User: My target is a nucleotidyltransferase from Oscillospiraceae: MSVYTTNEIADKVRPIAEAYGIDKVYLFGSYARGEATENSDIDFYVEFSKPLGLRYCSFFSDIEESVGKSVDIITKDGLYNPVTLSMNEPLIKRILEERKCIYE
My starting binder is this nanobody: QVQLQESGGGLVQPGGSLRLSCAASGDISLIKFVGWYRQAPGHQRELVAVKNSEDDTEYTESVKGRFTISRDNARKMVYLQMNSLKPEDTAVYYCNALREFRLARDGDRPRYWGQGTQVTVSS

This is the structural model for those sequences.
Amino acid sequence: MSVYTTNEIADKVRPIAEAYGIDKVYLFGSYARGEATENSDIDFYVEFSKPLGLRYCSFFSDIEESVGKSVDIITKDGLYNPVTLSMNEPLIKRILEERKCIYE
Amino acid sequence: QVQLQESGGGLVQPGGSLRLSCAASGDISLIKFVGWYRQAPGHQRELVAVKNSEDDTEYTESVKGRFTISRDNARKMVYLQMNSLKPEDTAVYYCNALREFRLARDGDRPRYWGQGTQVTVSS
């Protein structure tokens, strides 16, 4: 129930991102803005060149267990999905403004 | 939002069968994955079975051939048929629903859990 530093999050995420073949992980939201509290979710935006498919579920669980907090994990394919794109435009803008790379 | 309620757990002898049910309520229109996880005492919660909206499935190795995930979209139900149960399957089983991404900025969750149902396989 602590507020993590960016480096602490990066250290927890790195082995999982490597195991799943993730290209980039960004923070956004309150952790990226420096406004997180002990009750804040950790918001991630992730990019990968090979789709995770059903492994997305285990990736999500592994990240959540590693940080011990509620998380949100937004993928590039999900964010830019043509069916929902117009609904996602405000979120895309927020991510582009706020994002902080923690794994590359 | 989405609420999940498991049922069907219980005590069973090795080799027996149980069928777990998960009733979903609320707005399930954006749920891409449904699944079952389990947690035994002293262990981390582990994925047991998952099914996506295209009906692809995946199972953890120890349950392949014994467990089957299914769903009934009209009734908003998810099932786990568990056959040939072993003492190692003893755990609390959780129904899970997951969006691939989050559409609503506030108030919506990417992942929903039920309260869990106990499965005990006594030798």
């Amino acid at each position: 129930m602590s507020v993590y530093t960016t480096n602490e999050i990066a250290d927890k995420v790195r082995p999982i991102a490597e195991a799943y073949g993730i290209d980039k992980v960004y923070l956004f939201g309150s952790y990226a803005r420096g406004e997180a509290t002990e009750n804040s979710d950790i918001d991630f935006y992730v990019e990968f060149s090979k789709p995770l498919g059903l492994r997305y579920c285990s990736f999500f669980s592994d990240i959540e267990e590693s940080v011990g907090k509620s998380v949100d994990i937004i993928t590039k394919d999900g964010l830019y999905n043509p069916v929902t794109l117009s609904m996602n435009e405000p979120l895309i803008k927020r991510i582009l403004e706020e994002r902080k790379c923690i794994y590359e | 939002q989405v609420q999940l309620q498991e049922s069907g757990g219980g005590l069973v002898q090795p080799g027996g069968s149980l069928r777990l049910s998960c009733a979903a309520s609320g707005d399930i229109s954006l749920i891409k994955f449904v699944g079952w996880y389990r947690q035994a005492p002293g262990h981390q919660r582990e994925l047991v079975a998952v099914k996506n909206s295209e009906d692809d499935t995946e199972y953890t190795e120890s349950v392949k051939g014994r467990f089957t995930i299914s769903r009934d979209n009209a009734r908003k139900m998810v099932y786990l048929q568990m056959n040939s149960l072993k003492p190692e399957d003893t755990a609390v089983y959780y129904c899970n629903a997951l969006r691939e991404f989050r559409l609503a900025r506030d108030g919506d969750r990417p992942r929903y859990w039920g309260q869990g149902t106990q499965v005990t396989v006594s030798s």
How does it sit on the target?

Reply: Binder F33 in CDR1 and L98 in CDR3 cover a helical patch made of target L54, Y56, C57 and F60, with CDR2 also resting on L54. The rest of CDR3 reaches the target strand around D72 and across to target G78, T84 and M87. Numbering is sequential along each chain, with no antibody scheme. All structures and outcomes here, however plausible, are computed rather than measured. Each round is compared with the reference, the best design so far.

User: If E100→D and F101→S go into the binder, is the complex more or less stable?

Reply: E100 only grazes target Y56, I73 and T75, while F101 rests on target G78. The prediction is more stable, so this becomes the reference. The pose shifts: D100 has no steady contact, but S101 meets Y56 and forms a backbone hydrogen bond with T75. Smaller side chains may let the loop settle against the strand, though neither mutation is tested alone.

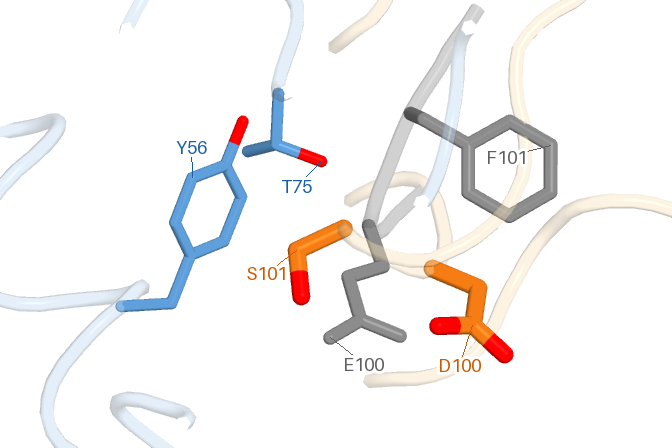
E100→D and F101→S near target Y56 and T75, with old side chains gray, new ones orange and the target's blue. The close-ups each come from a single predicted structure, whose polar contacts are dashed; some don't hold up in repeat predictions, and the text doesn't count them.

User: S101→W with R105→S: keep or toss, binding-wise?

Reply: S101 has those Y56 and T75 contacts, and R105 leans on target M87. Toss; predicted binding worsens. W101 reaches target I74, G78, L79 and L91, while S105 makes no lasting contact. The added hydrophobic packing apparently fails to repay the lost hydrogen bond and M87 contact.

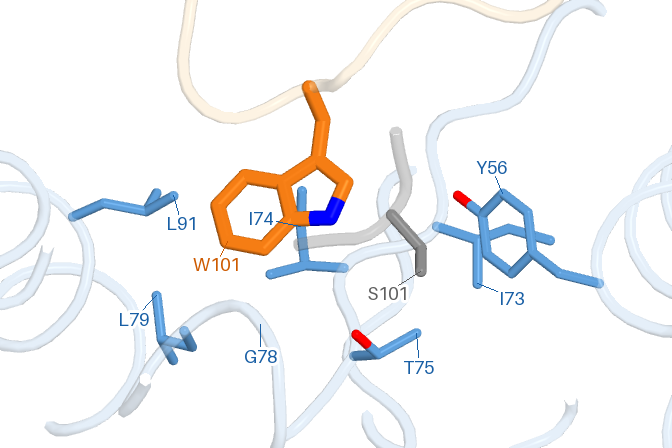
S101→W among target Y56, I74, T75, G78, L79 and L91.

User: Do you think L98→I with S101→F pushes affinity up or down?

Reply: L98 lies against target Y56, C57 and F60, and S101 against Y56 and T75. Down, by the prediction. I98 loses Y56, and F101 trades serine's contacts for the patch tryptophan reaches. Both positions let go of Y56, which may be the cost.

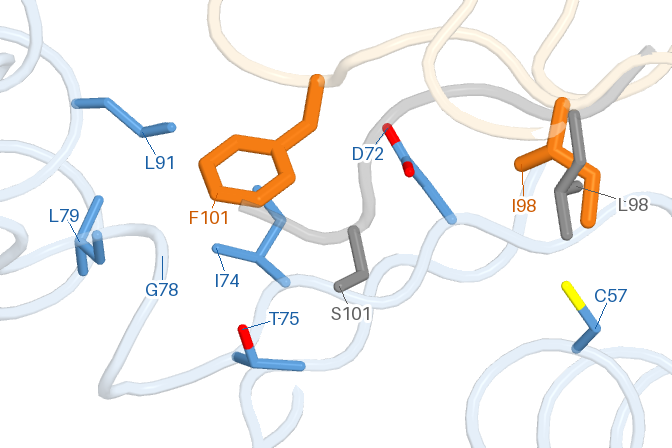
L98→I and S101→F with target C57, I74, G78, L79 and L91.

User: Is the L98→E, R105→K variant worth synthesizing for tighter binding?

Reply: L98 covers the target's helical patch, and R105 touches target M87. No, it is expected to bind far worse, and no reliable pose emerges. Putting a charge against a hydrophobic surface is a plausible cause, although the lysine may contribute.

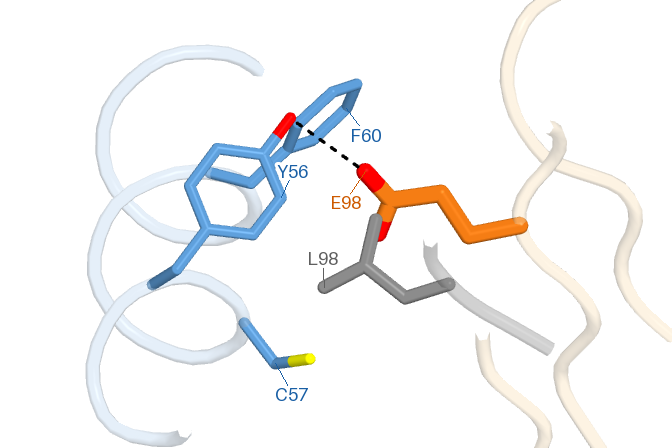
L98→E beside target Y56, C57 and F60.

User: Give me a call on N52→D: keep, cut, or indifferent?

Reply: N52 sits against target L54. Indifferent; predicted binding is about flat, so the reference retains asparagine. D52 also touches L54, suggesting that the similar shape matters more here than the added charge.

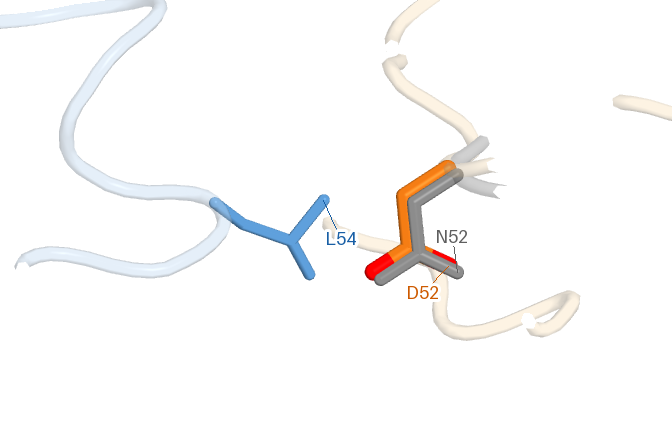
N52→D next to target L54.

User: Would P110→S make the complex more or less stable?

Reply: P110 rests on target F60 and D72. Far more stable in the prediction, making this the new reference. S110 keeps both contacts and adds hydrogen bonds to D72 and the backbone of target I73. Serine offers a hydroxyl and a backbone NH that proline lacks, which likely explains the gain. The pose also shifts, pairing the backbones of binder D100 and target T75.

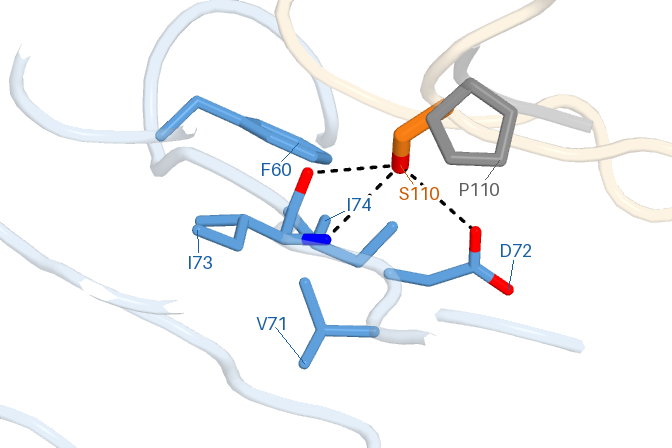
P110→S with target F60, D72 and I73.

User: Keep or toss S101→V with R109→Y?

Reply: S101 now touches target I74 and G78. R109 forms salt bridges with target D41 and D72 and a hydrogen bond to the V71 backbone. Toss; modelled binding is far worse. V101 meets target G78 and L79, but Y109 only brushes the aspartates. Losing the positive charge at this acidic spot is the likelier cause, though it isn't isolated.

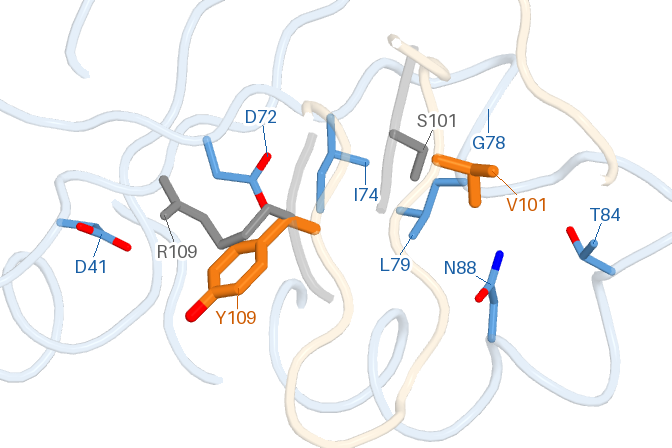
S101→V and R109→Y with target D41, D72, G78 and L79.

User: What's your opinion of D100→E with R111→W: affinity up or down?

Reply: D100 touches target Y56 and pairs with the T75 backbone. R111 lies on target F60, hydrogen-bonds to S61 and forms a salt bridge with E64. Predicted affinity goes sharply down. E100 holds T75 but leaves Y56. W111 keeps F60 and bonds to the target V71 backbone, which probably cannot replace arginine's polar contacts with the helix.

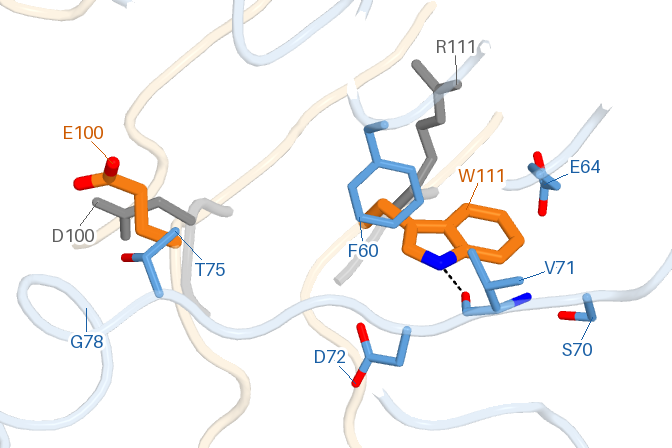
D100→E and R111→W with target F60, E64, V71 and T75.

User: If I want tighter binding, is L103→M with D108→E worth making?

Reply: L103 nestles against target T84 and M87, while D108 hardly reaches target D72. No, computed binding is much worse. M103 moves to target N81, and E108 stays peripheral. Binder D100 also loses its backbone bonds to target T75, so the disturbance seems to spread along CDR3.

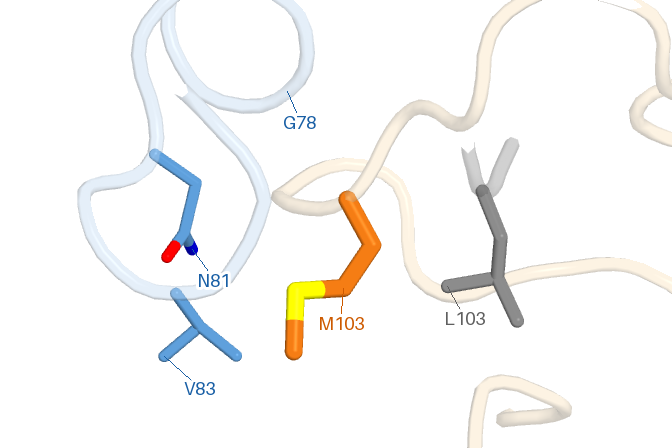
L103→M near target G78, N81 and V83.

User: Your call on N52→Y with R109→H: keep, cut, or indifferent?

Reply: N52 touches target L54, and R109 bridges target D41 and D72. Cut; predicted binding falls steeply, with no dependable placement of the binder. Histidine is shorter and mostly neutral, so it probably cannot sustain those salt bridges, and tyrosine may crowd L54.

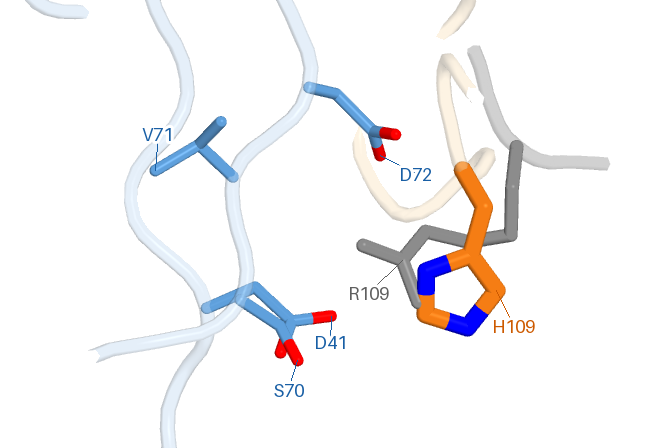
R109→H overlaid on the reference pose, with target D41, S70, V71 and D72.

User: With N52→V alone, is the complex more or less stable?

Reply: N52's partner is again target L54. Far less stable, according to the prediction, and there is no trustworthy pose. That contact doesn't explain it, since valine should suit a leucine neighbor. As aspartate is tolerated, CDR2 may need a short polar residue here to hold its shape.

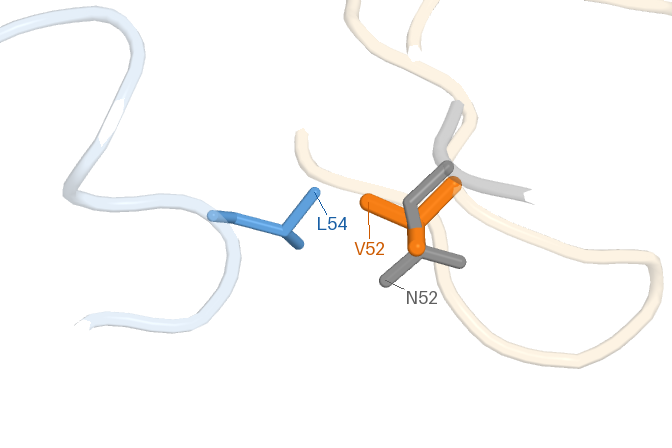
N52→V overlaid on the reference pose, beside target L54.

User: R111→Y by itself: keep or toss?

Reply: R111 engages target F60, S61 and E64. Toss; binding is predicted to be far weaker, and the pose is uncertain. Tyrosine cannot form the E64 salt bridge, and neither can tryptophan, so both results fit a need for a long, positive side chain.

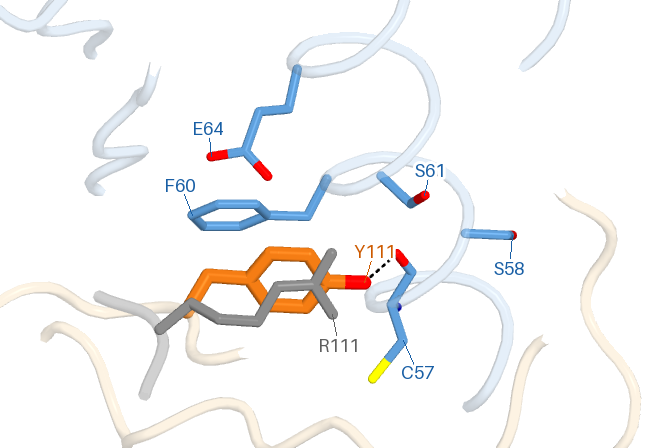
R111→Y with target F60, S61 and E64.

User: Which way do you expect D100→S with S101→F to move affinity?

Reply: D100 contacts target Y56 and T75, and S101 contacts target I74 and G78. Down, by a large predicted margin. S100 keeps the backbone pairing but loses Y56. F101 adds target T84 while binder L103 loses it, hinting that the ring displaces its neighbors, though either mutation could be responsible.

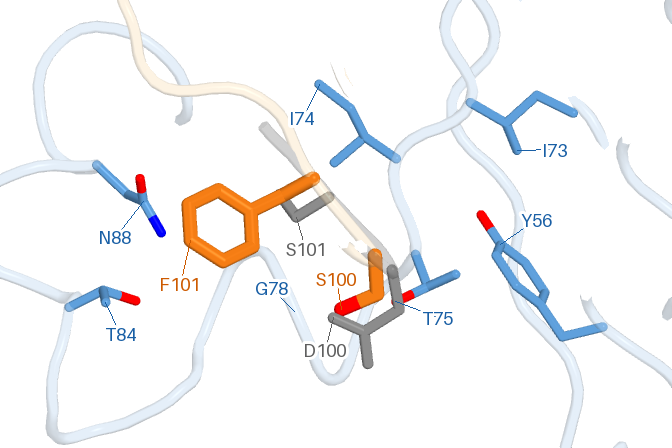
D100→S and S101→F with target Y56, I74, T75, G78 and T84.

User: Would F33→Y with L98→P be worth synthesizing?

Reply: F33 covers target G53, L54, Y56 and C57, adjoining L98 on Y56, C57 and F60. No, it is predicted to bind far worse, without a credible pose. Proline could distort the base of CDR3, and tyrosine's hydroxyl may fit poorly on this largely nonpolar patch.

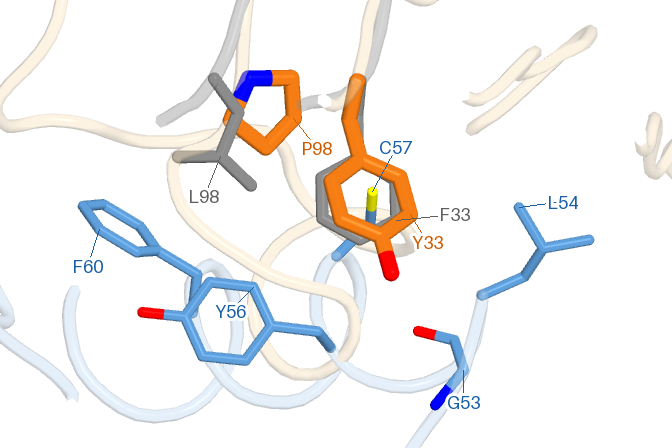
F33→Y and L98→P overlaid on the reference pose, with target G53, L54, Y56, C57 and F60.

User: Keep, cut, or indifferent on F33→Q with S110→G?

Reply: F33 lies on that same patch, and S110 bonds to target D72 and I73. Cut; modelled binding drops heavily, and no pose is reliable enough to read. Glutamine gives up the aromatic ring, while glycine removes the hydroxyl and adds flexibility. Either might account for it.

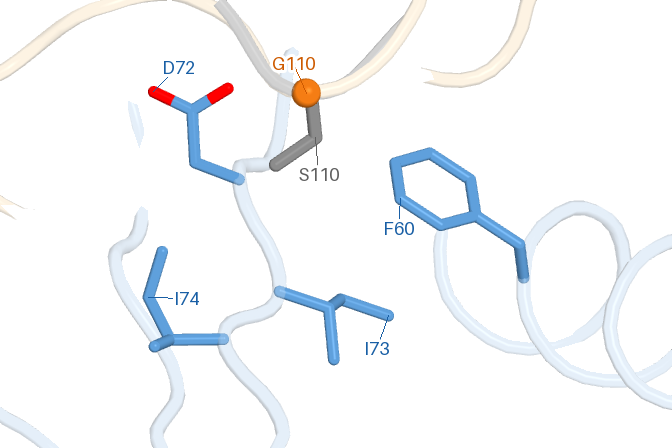
S110→G overlaid on the reference pose, with target F60, D72 and I73.

User: Does L98→F leave the complex more or less stable?

Reply: L98 contacts target Y56, C57 and F60. The computed complex is far less stable. F98 touches the same residues, but binder S110 loses F60, and binder A104 loses its backbone bond to target N88. The larger ring may nudge CDR3 out of place, so hydrophobicity alone seems insufficient.

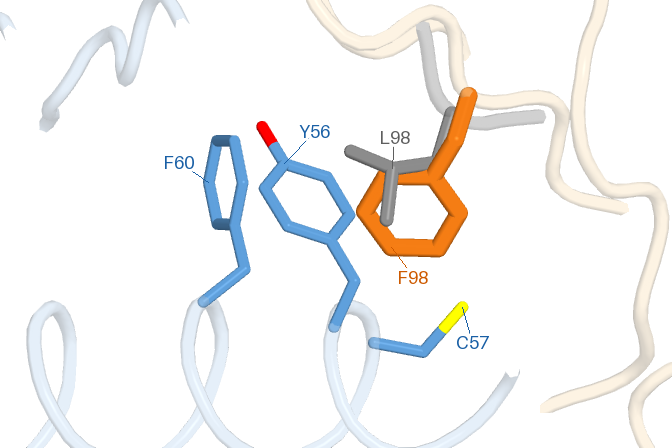
L98→F against target Y56, C57 and F60.

User: R102→P with A104→P: keep or toss?

Reply: R102 touches target I74 and forms a salt bridge with target D72, but sits near the target's positive R94. A104 has that backbone bond to N88. Keep; predicted binding improves, and this becomes the reference. P102 tucks against target I74, L79, N88 and L91, P104 has no steady contact, and binder L103 moves to D72. Nonpolar packing, relief of charge repulsion and a stiffer loop could all help, and the two prolines can't be judged separately.

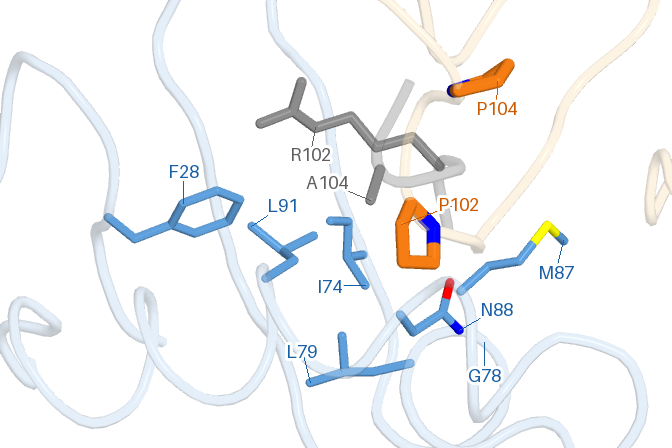
R102→P and A104→P with target I74, L79, N88 and L91.

User: In your view, does V50→N with N52→D push affinity up or down?

Reply: V50 and N52 both rest on target L54. Up, as predicted, so both mutations enter the reference. D52 stays on L54, while N50 contacts target C57. The flat result for N52→D alone points toward N50, but that comparison uses an earlier reference, and the two may act together.

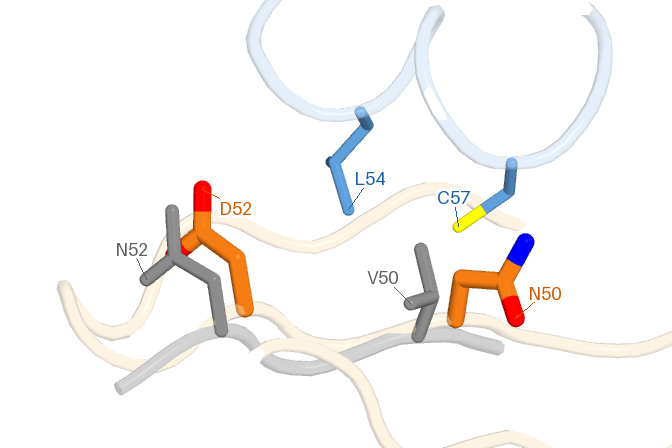
V50→N and N52→D beside target L54 and C57.

User: Is S110→P worth making for tighter binding?

Reply: S110 touches target F60 and hydrogen-bonds to target D72 and I73. No, it is expected to bind worse, so serine stays. P110 retains only F60, and binder R109 loses its salt bridge to target D41. This reversal supports the idea that serine's hydrogen bonds anchor the loop.

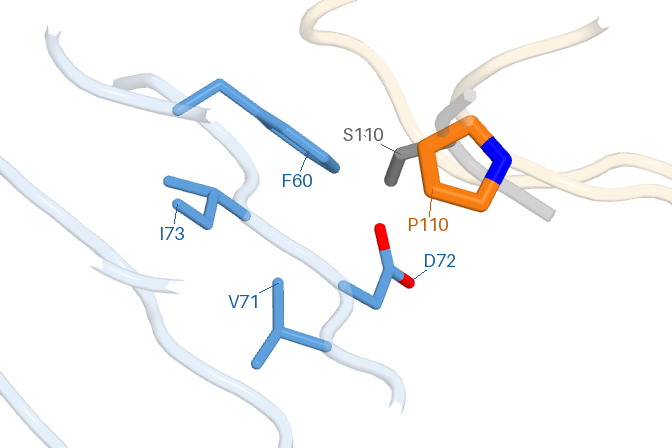
S110→P with target F60, V71, D72 and I73.

User: Which design comes out best overall?

Reply: The one carrying V50→N, N52→D, E100→D, F101→S, R102→P, A104→P and P110→S. It is predicted to bind far better than the start, with a confidently modelled interface. Its sequence is: QVQLQESGGGLVQPGGSLRLSCAASGDISLIKFVGWYRQAPGHQRELVANKDSEDDTEYTESVKGRFTISRDNARKMVYLQMNSLKPEDTAVYYCNALRDSPLPRDGDRSRYWGQGTQVTVSS

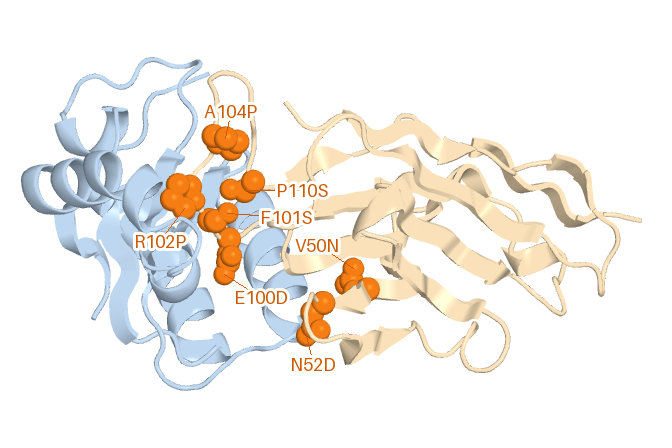
The whole final complex, with the target pale blue, the binder pale orange and side chains that differ from the start as orange spheres.

User: So what does this target want from a binder?

Reply: The predictions favor closely fitted hydrophobic cover for target L54, Y56, C57 and F60, supplied by binder F33 and L98. Phenylalanine at 98 is strongly disfavored, while the case for F33 rests on paired mutations. Beside them, short polar side chains do well: asparagine at binder 50, and asparagine or aspartate at 52.

Along the target strand from D72 to T75, they favor hydrogen bonds from binder D100 and S110, with the clearest evidence for the serine. A small S101 and a compact P102 suit the neighboring surface around target I74, G78 and L79. Binder R109 and R111 supply long, positive side chains for target D41, D72 and E64.

The predictions argue against swapping those arginines for aromatic residues, and against valine at binder 52 or proline at 110. Bulk at binder 101 also looks unfavorable, though it is never tested alone: touching more of the target does not by itself improve predicted binding.